# Shaping an antibody to the surface of HPr

A glycine, the one amino acid without a side chain, sat in a helix of the phosphocarrier protein HPr and left the backbone open to close approach. Around it lay the site for the antibody Fv described here, a mix of small residues, leucines and lysines.

Target sequence: MASKTITMTNPTGLHTRPGGVFVAKAKEFESKVEVENEGKKVNGKSLLKLLSIGIKNGSEVTVHAEGPDADQAVEVLGELLATIRD

Starting antibody: VH: EVQLVQSGAEVKKPGASVKVSCKASGYNFAFLDIHWVRQAPGQGLEWIGGIFPLAGLPKYRQKFQGRVTMTADTSTSTVYMELSSLRSEDTAVYYCARPGDDDDYPYSLDVPAVWGQGTLVTVSS VL: DVQVTQSPSSLSASVGDRVTITCRSSQSVLNWSGTNLLSWYLHKPGKAPQLLIYEASNRASGVPDRFSGSGSGTDFTLTISSLQPEDFATYYCMQHLGNPLTFGQGTKVEIK

Folding the sequences together gives this model.
Amino acid sequence: MASKTITMTNPTGLHTRPGGVFVAKAKEFESKVEVENEGKKVNGKSLLKLLSIGIKNGSEVTVHAEGPDADQAVEVLGELLATIRD
Amino acid sequence: EVQLVQSGAEVKKPGASVKVSCKASGYNFAFLDIHWVRQAPGQGLEWIGGIFPLAGLPKYRQKFQGRVTMTADTSTSTVYMELSSLRSEDTAVYYCARPGDDDDYPYSLDVPAVWGQGTLVTVSS
Amino acid sequence: DVQVTQSPSSLSASVGDRVTITCRSSQSVLNWSGTNLLSWYLHKPGKAPQLLIYEASNRASGVPDRFSGSGSGTDFTLTISSLQPEDFATYYCMQHLGNPLTFGQGTKVEIK
């Protein structure tokens, strides 16, 4: 189990387009990926679920991963969330 | 109601191309993969590939690489599969399908769960 | 690629019979979290395939409880506890551990 916490800096938060970019990248990892916001944890490879947890500008978001590539997954996906823009 | 509606049957000559459409409704089209699976007469099911419509990212089975192109048009909620350089062994029923990753079909992201009606493509001289 | 092979390729049975179909994969389809990425489909001529079982043992919505799946790793079984007239069809297993998704050759269940 690996995790990484970031602050969402995209002014519009994690909406459909940046959410889709994240999901496409998450699907490249073999590990289970979960995304947590305000105690709500969802499948990070599901766009519908990811959009449901209300990630906004300023949200403290944690990426969790478990599996053979978990360390790489949290590093890559955490950096993606921290830098993603519309 | 979730539906995938495919274009009608096609008859083609060897060497030609075919483009099959799959129009989705009843769910957020861009958010879920669309898979393509075919069945030749007397044969089993064969996965061709899939596409994530929002990102326009296809993945193809190796044997079709170079002959197949999958595209998505989010404005019409339609996926297209084009197969070129057709041969007689490409005669098959072609299906599009989406996985069950929502409240209506809570299965798995990679498991084709809701299928189109199928499109017969016949390749004959 | 992960290959899956079904046995038997066909069988004849009567209404009420217990039917067992096996599926063997060329490598384990058990993922690191302990989930078997193996599904079963029913297919009738002129119809789209119908998902019966996902993750080896879970019935899809609306699938009668006479259908059950079992097994782990490389060896899987679909069981129909009491065959009904609507169950005469071809059955496929499918692995989805990774691309490509691969189907078994199919098992045709015919009326005796």

Residues are numbered sequentially along each chain, not by an antibody scheme. All structures and outcomes below were computed, so they are plausible predictions that no experiment has checked.

In the starting model, heavy F52 and L54 flanked that glycine, target G20. Heavy F31 met a cluster of target leucines, and light W32 lay across two target loops. Heavy D33 and D103 formed salt bridges with target K27 and K49, respectively. Each design was made from the running best and compared with it.

## The target loops and light CDR1

The model's output for light W32D was severely impaired binding. The tryptophan had hydrogen-bonded to the backbone of target E30 and rested against target S31, K32, E66, G67 and P68. With aspartate, the antibody could not be placed reliably. A short acidic side chain probably could not cover the same surface, and the nearby target glutamates may have repelled it. The start remained the running best.

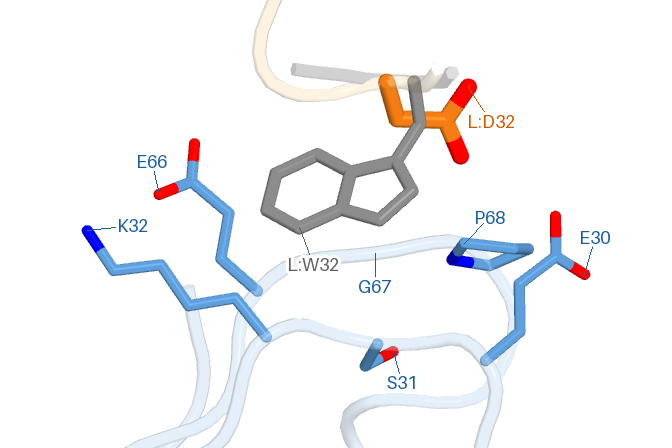
Light W32D laid onto the earlier pose, with the old side chain in gray, the new one in orange and target E30, S31, K32, E66, G67 and P68 in blue. Each close-up shows one of several predicted models, with close polar atoms joined by dashes; only those that persist from model to model count as bonds in the text.

## Heavy CDR3 and CDR2

Once heavy L109T was introduced, the antibody became a weaker predicted binder. This CDR3 leucine had leaned on target K45, and the threonine design had no dependable modelled position. Lysine offers a long hydrocarbon stem beneath its charge, which the shorter, more polar threonine may have covered less well. Leucine stayed.

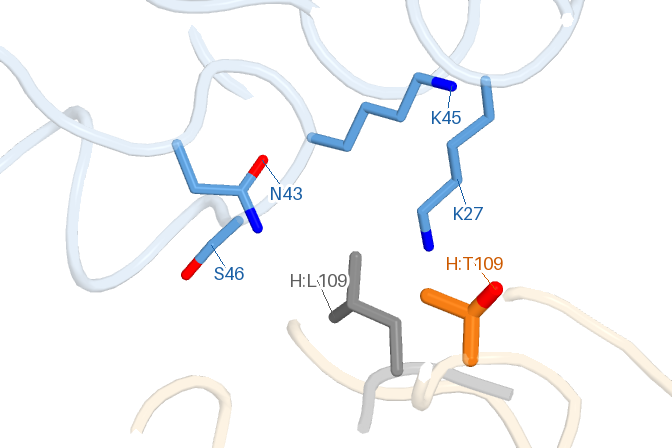
Heavy L109T beside target K27, N43, K45 and S46.

As for heavy P58A+P112L, the antibody was predicted to end up binding worse. Neither proline, in CDR2 and CDR3 respectively, had touched the target consistently, and the new complex was uncertain, so contacts did not explain the loss. Proline restricts the backbone, and either one might have helped hold a loop in shape. Both were retained.

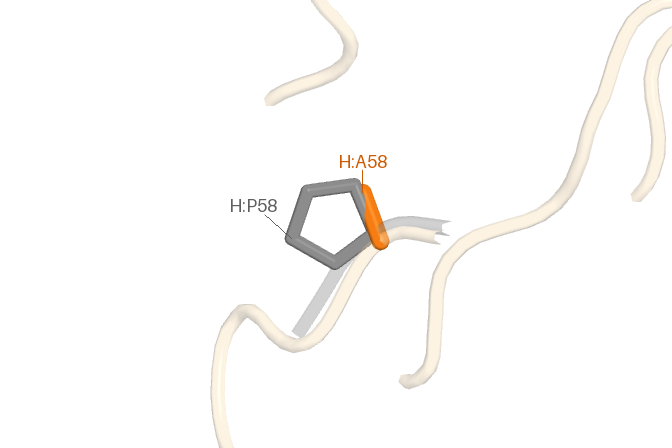
Heavy P58A laid onto the earlier pose, with no target residue near enough to draw.

## The leucine patch and heavy CDR1

The thing to know about heavy F31W is that it weakened the modelled interaction. Phenylalanine had nestled against target T16, L47, L48 and L51, a largely nonpolar patch of helical residues. Tryptophan kept the aromatic character but gave no trustworthy arrangement, perhaps because its double ring was too bulky. It was not kept.

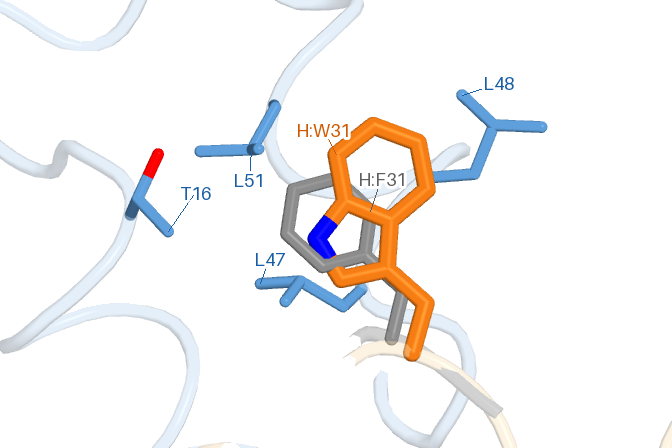
Heavy F31W with target T16, L47, L48 and L51.

For heavy F31L, the model returned a large loss of binding. Leucine was hydrophobic like the ring it replaced, yet no clear fit to the target's leucine patch emerged. Greasiness alone was apparently insufficient, and the reach and flat face of phenylalanine may have mattered. The running best was unchanged.

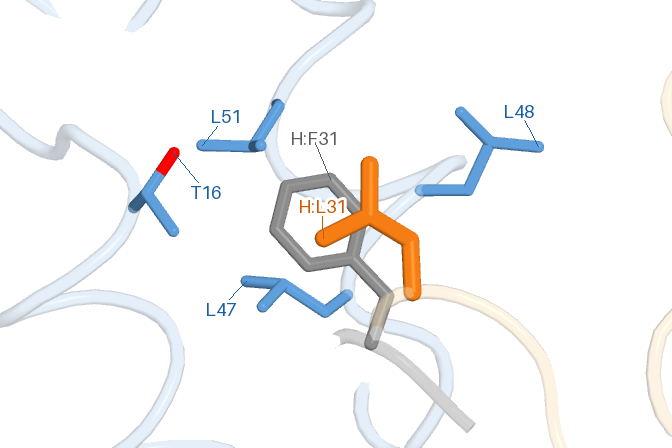
Heavy F31L near target T16, L47, L48 and L51.

## The helix around target G20

With heavy N28I+F52L in place, the antibody became a much weaker binder in the model, and the pair was dropped. Heavy N28, in CDR1, had only grazed target L48, whereas heavy F52, in CDR2, had covered target G20, V23 and A24. Neither replacement could be located with confidence. Losing a broad ring over such small residues was a plausible cause, but this design could not separate the two substitutions.

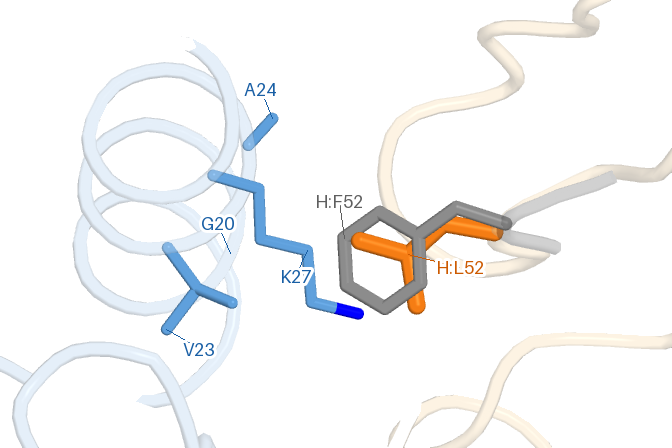
Heavy F52L with target G20, V23, A24 and K27.

In the case of heavy L54R, predicted binding ended up worse. The CDR2 leucine had sat against target T16 and G20, while the arginine left the binding geometry unresolved. It probably brought a charge into a close nonpolar contact, with target R17 nearby as a possible source of repulsion. Leucine was retained.

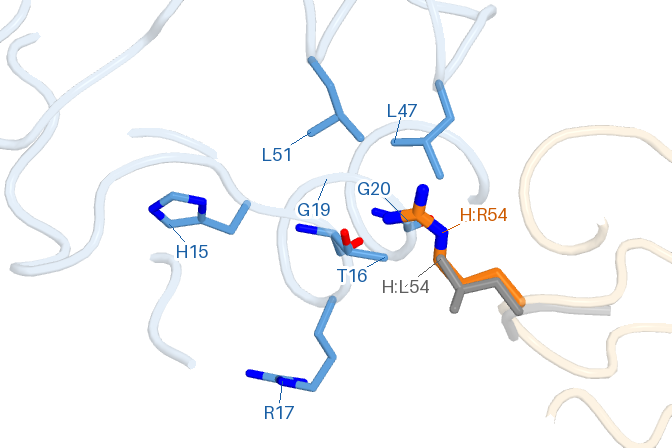
Heavy L54R laid onto the earlier pose, among target residues including H15, T16, R17 and G20.

The main point about heavy F52W is that it left the computed binding about where it was. Tryptophan preserved the contacts with target G20, V23 and A24 and extended to K27 and L47. Meanwhile, heavy F31 lost touch with target T16. The helix seemed to have room for a larger ring, with gains and losses perhaps cancelling, and phenylalanine stayed.

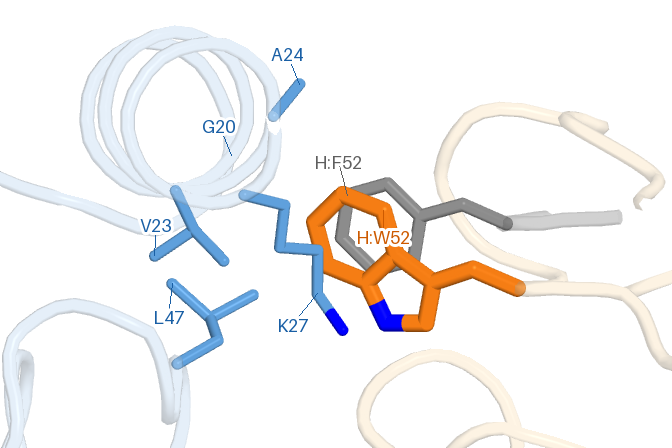
Heavy F52W alongside target G20, V23, A24, K27 and L47.

## The CDR1 loops of both chains

The prediction for heavy F31M was sharply impaired binding. Where phenylalanine had met target T16 and the leucines, methionine yielded no settled complex. It had length and nonpolar character, but its flexible chain was probably a poor stand-in for a rigid ring. Like leucine, it fared worse than tryptophan had, and it was discarded.

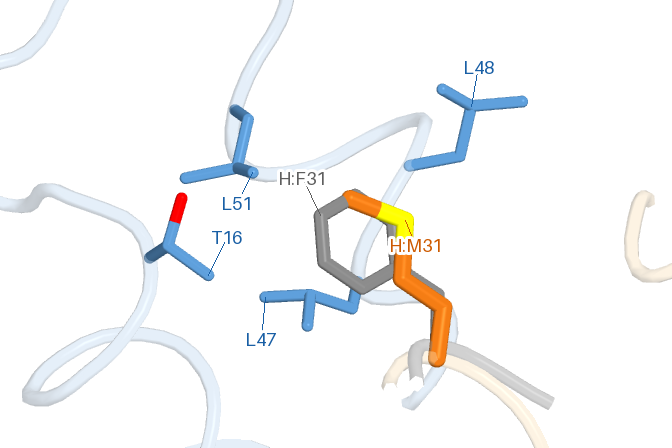
Heavy F31M with target T16, L47, L48 and L51.

After light W32K went in, the antibody became a far weaker predicted binder. A lysine might seem suited to target E30 and E66, but no reliable contacts replaced the tryptophan's hydrogen bond and broad coverage. With both charges faring badly here, the likelier requirement was the indole's large surface and its hydrogen-bonding nitrogen. The start was still the running best.

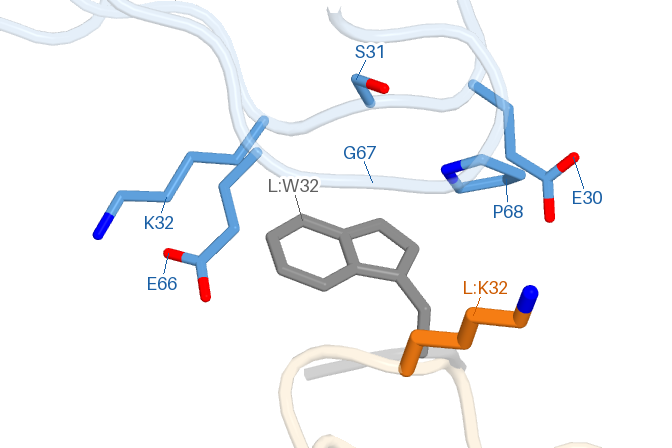
Light W32K laid onto the earlier pose, beside target E30, S31, K32, E66, G67 and P68.

## The target strands and the neighbouring helix

As for heavy P106Y, the antibody ended up binding better in the model. The CDR3 proline had made no lasting contact with the target. Tyrosine reached target K32, N43 and K45 and hydrogen-bonded to the backbone of target V33. A ring with a polar tip plausibly suited this region, since it could lie along lysine stems while satisfying an exposed backbone group.

Heavy F31 lost its contact with target T16, and heavy L109 its contact with target K45, but the trade appeared worthwhile. This design became the running best.

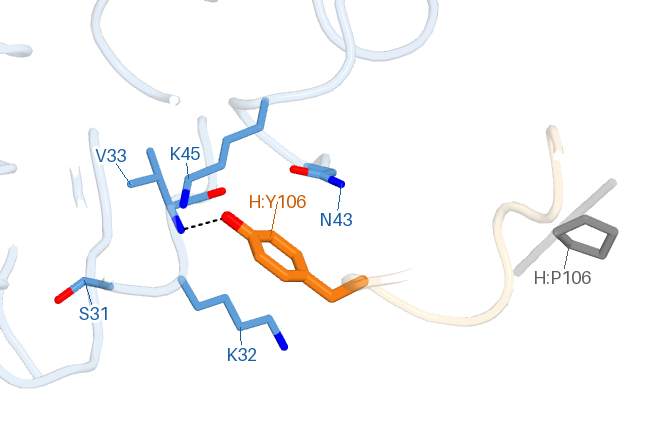
Heavy P106Y, with the old binder laid onto the new pose, near target S31, K32, V33, N43 and K45.

What heavy F52L+L109F did was weaken the predicted interaction. In the running best, heavy F52 touched target V23, A24 and K27, of which leucine kept only V23. Heavy position 109 exchanged target S46 for K27 and K45. Elsewhere, heavy L54 gained target L47, and heavy A55 gained target G20. These additions may not have offset the loss of the ring on the helix, although neither substitution was tested alone. Neither was carried forward.

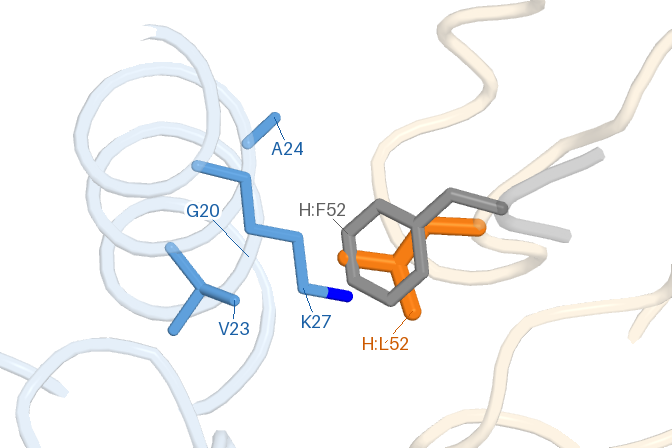
Heavy F52L next to target G20, V23, A24 and K27.

The model's output for heavy F52W, now alongside heavy Y106, was essentially unaltered binding. Tryptophan kept target V23 and A24, picked up G20 and let go of K27. As before, either aromatic ring seemed able to cover this stretch of helix, and the running best kept phenylalanine.

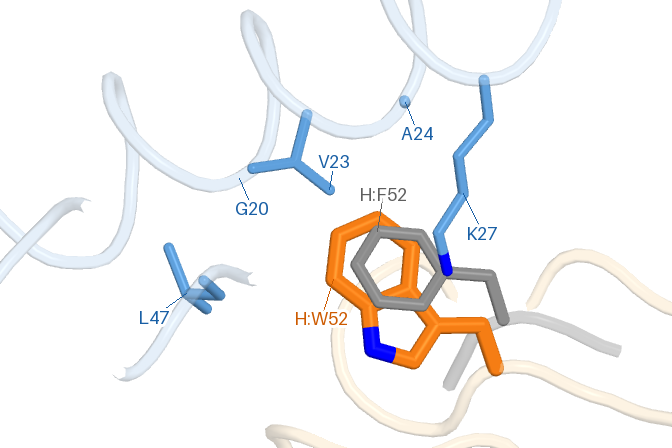
Heavy F52W with target G20, V23, A24, K27 and L47.

## Heavy CDR1 and the CDR3 loops

Once heavy F31K+Y106D was introduced, the antibody became a much weaker binder by prediction. Phenylalanine had rested on target L47, L48 and L51, and tyrosine had engaged target K32, N43, K45 and the V33 backbone. The model found no convincing placement for their charged replacements. Lysine was probably ill suited to the leucines and aspartate too short to do the tyrosine's job, but their shares of the loss were unknown. Both were rejected.

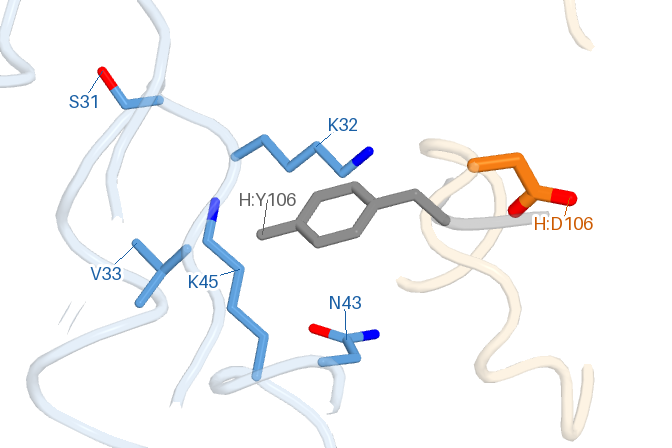
Heavy Y106D beside target S31, K32, V33, N43 and K45.

With heavy F31Y + light G98R, the antibody ended up with better computed binding. Tyrosine maintained the phenylalanine's contacts with target L47, L48 and L51. In light CDR3, the glycine had lacked a regular partner, and arginine just brushed target E30. Keeping the ring while placing a positive charge near a glutamate made chemical sense, but the contacts changed little and neither substitution could be credited alone. Both entered the running best, joining heavy Y106.

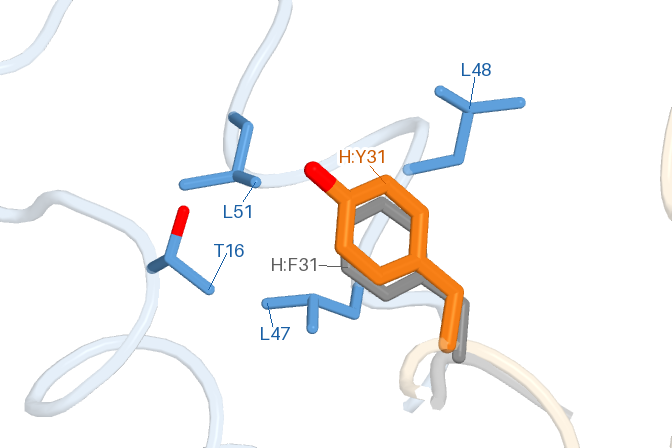
Heavy F31Y with target T16, L47, L48 and L51.

The thing to note about heavy Y31H is that it weakened the modelled interaction. Histidine held on to target L47 but lost L48 and L51. Its smaller, more polar ring probably could not span the leucines, in keeping with a patch that preferred a benzene-sized ring. Tyrosine stayed.

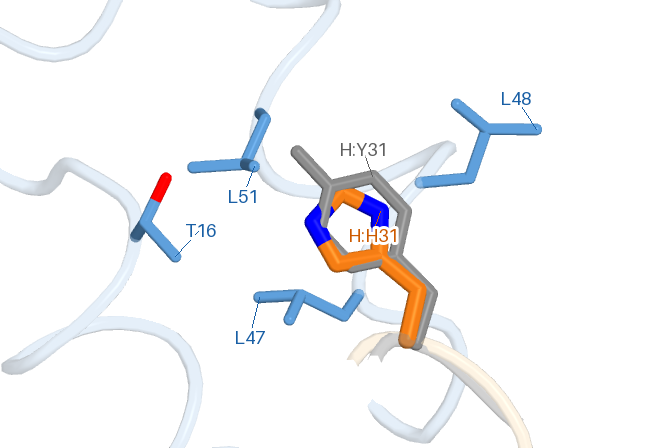
Heavy Y31H near target T16, L47, L48 and L51.

## Heavy CDR2 along the helix

For heavy A55L, the model returned greatly improved binding. Alanine had scarcely reached target A24, whereas leucine settled against target R17, G20 and V21. The longer nonpolar side chain probably filled the space above the glycine, between the arginine's stem and the valine.

Other contacts lapsed: heavy F52 with target V23, heavy L54 with target G20, and heavy Y106 with target K45. A snug fit in one place apparently outweighed those losses, and the substitution was kept.

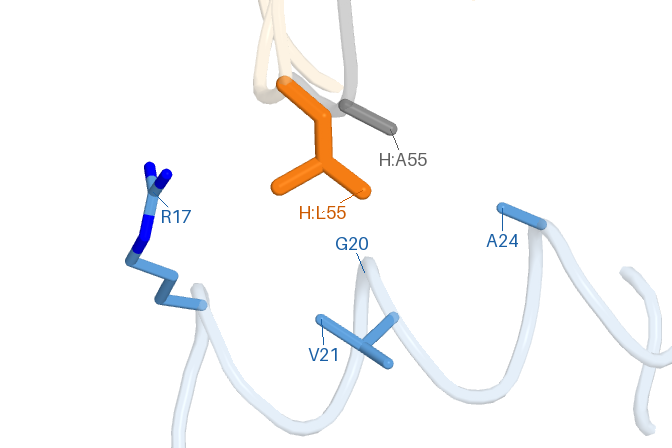
Heavy A55L among target R17, G20, V21 and A24.

## The interface as a whole

The best design overall combined heavy F31Y+A55L+P106Y with light G98R. It was predicted to bind far better than the start, and its interface was modelled with confidence. In that complex, light R98 formed a salt bridge with target E30.

Final antibody: VH: EVQLVQSGAEVKKPGASVKVSCKASGYNFAYLDIHWVRQAPGQGLEWIGGIFPLLGLPKYRQKFQGRVTMTADTSTSTVYMELSSLRSEDTAVYYCARPGDDDDYYYSLDVPAVWGQGTLVTVSS VL: DVQVTQSPSSLSASVGDRVTITCRSSQSVLNWSGTNLLSWYLHKPGKAPQLLIYEASNRASGVPDRFSGSGSGTDFTLTISSLQPEDFATYYCMQHLRNPLTFGQGTKVEIK

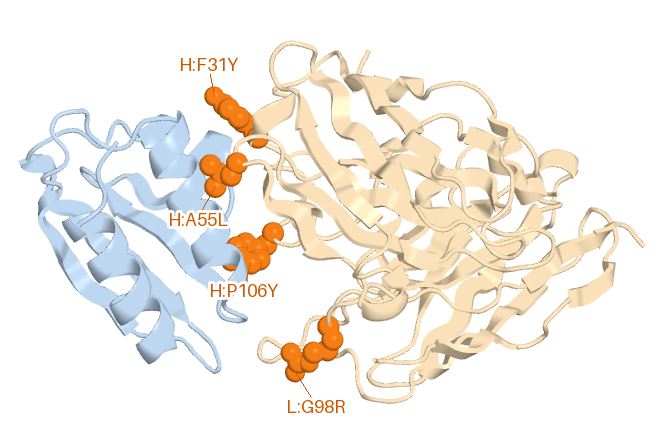
The whole final complex, with the target in pale blue, the binder in pale orange and the side chains that differ from the start as orange spheres.

The predictions favored aromatic side chains spread across the site. Heavy 31 did best with phenylalanine or tyrosine on target L47, L48 and L51, and heavy 52 accepted phenylalanine or tryptophan over target G20 and A24. Tryptophan at light 32 and tyrosine at heavy 106 each paired broad surface contact with a hydrogen bond to the target backbone.

Leucine was preferred at heavy 54 and 109, and especially at heavy 55, where it met target R17, G20 and V21. Charged residues sat opposite complementary partners: heavy D33 with target K27, heavy D103 with target K49, and light R98 with target E30. The separate worth of those salt bridges was never tested, nor was that of the hydrogen bond from heavy D102 to target S46.

The predictions argued against a charge at light 32 or heavy 54, and against a non-aromatic side chain, a double ring or a small polar ring at heavy 31. Paired substitutions also suggested caution with leucine at heavy 52 and with replacing the prolines at heavy 58 and 112. Overall, the modelled HPr surface favored rings and leucines sized to fit each patch.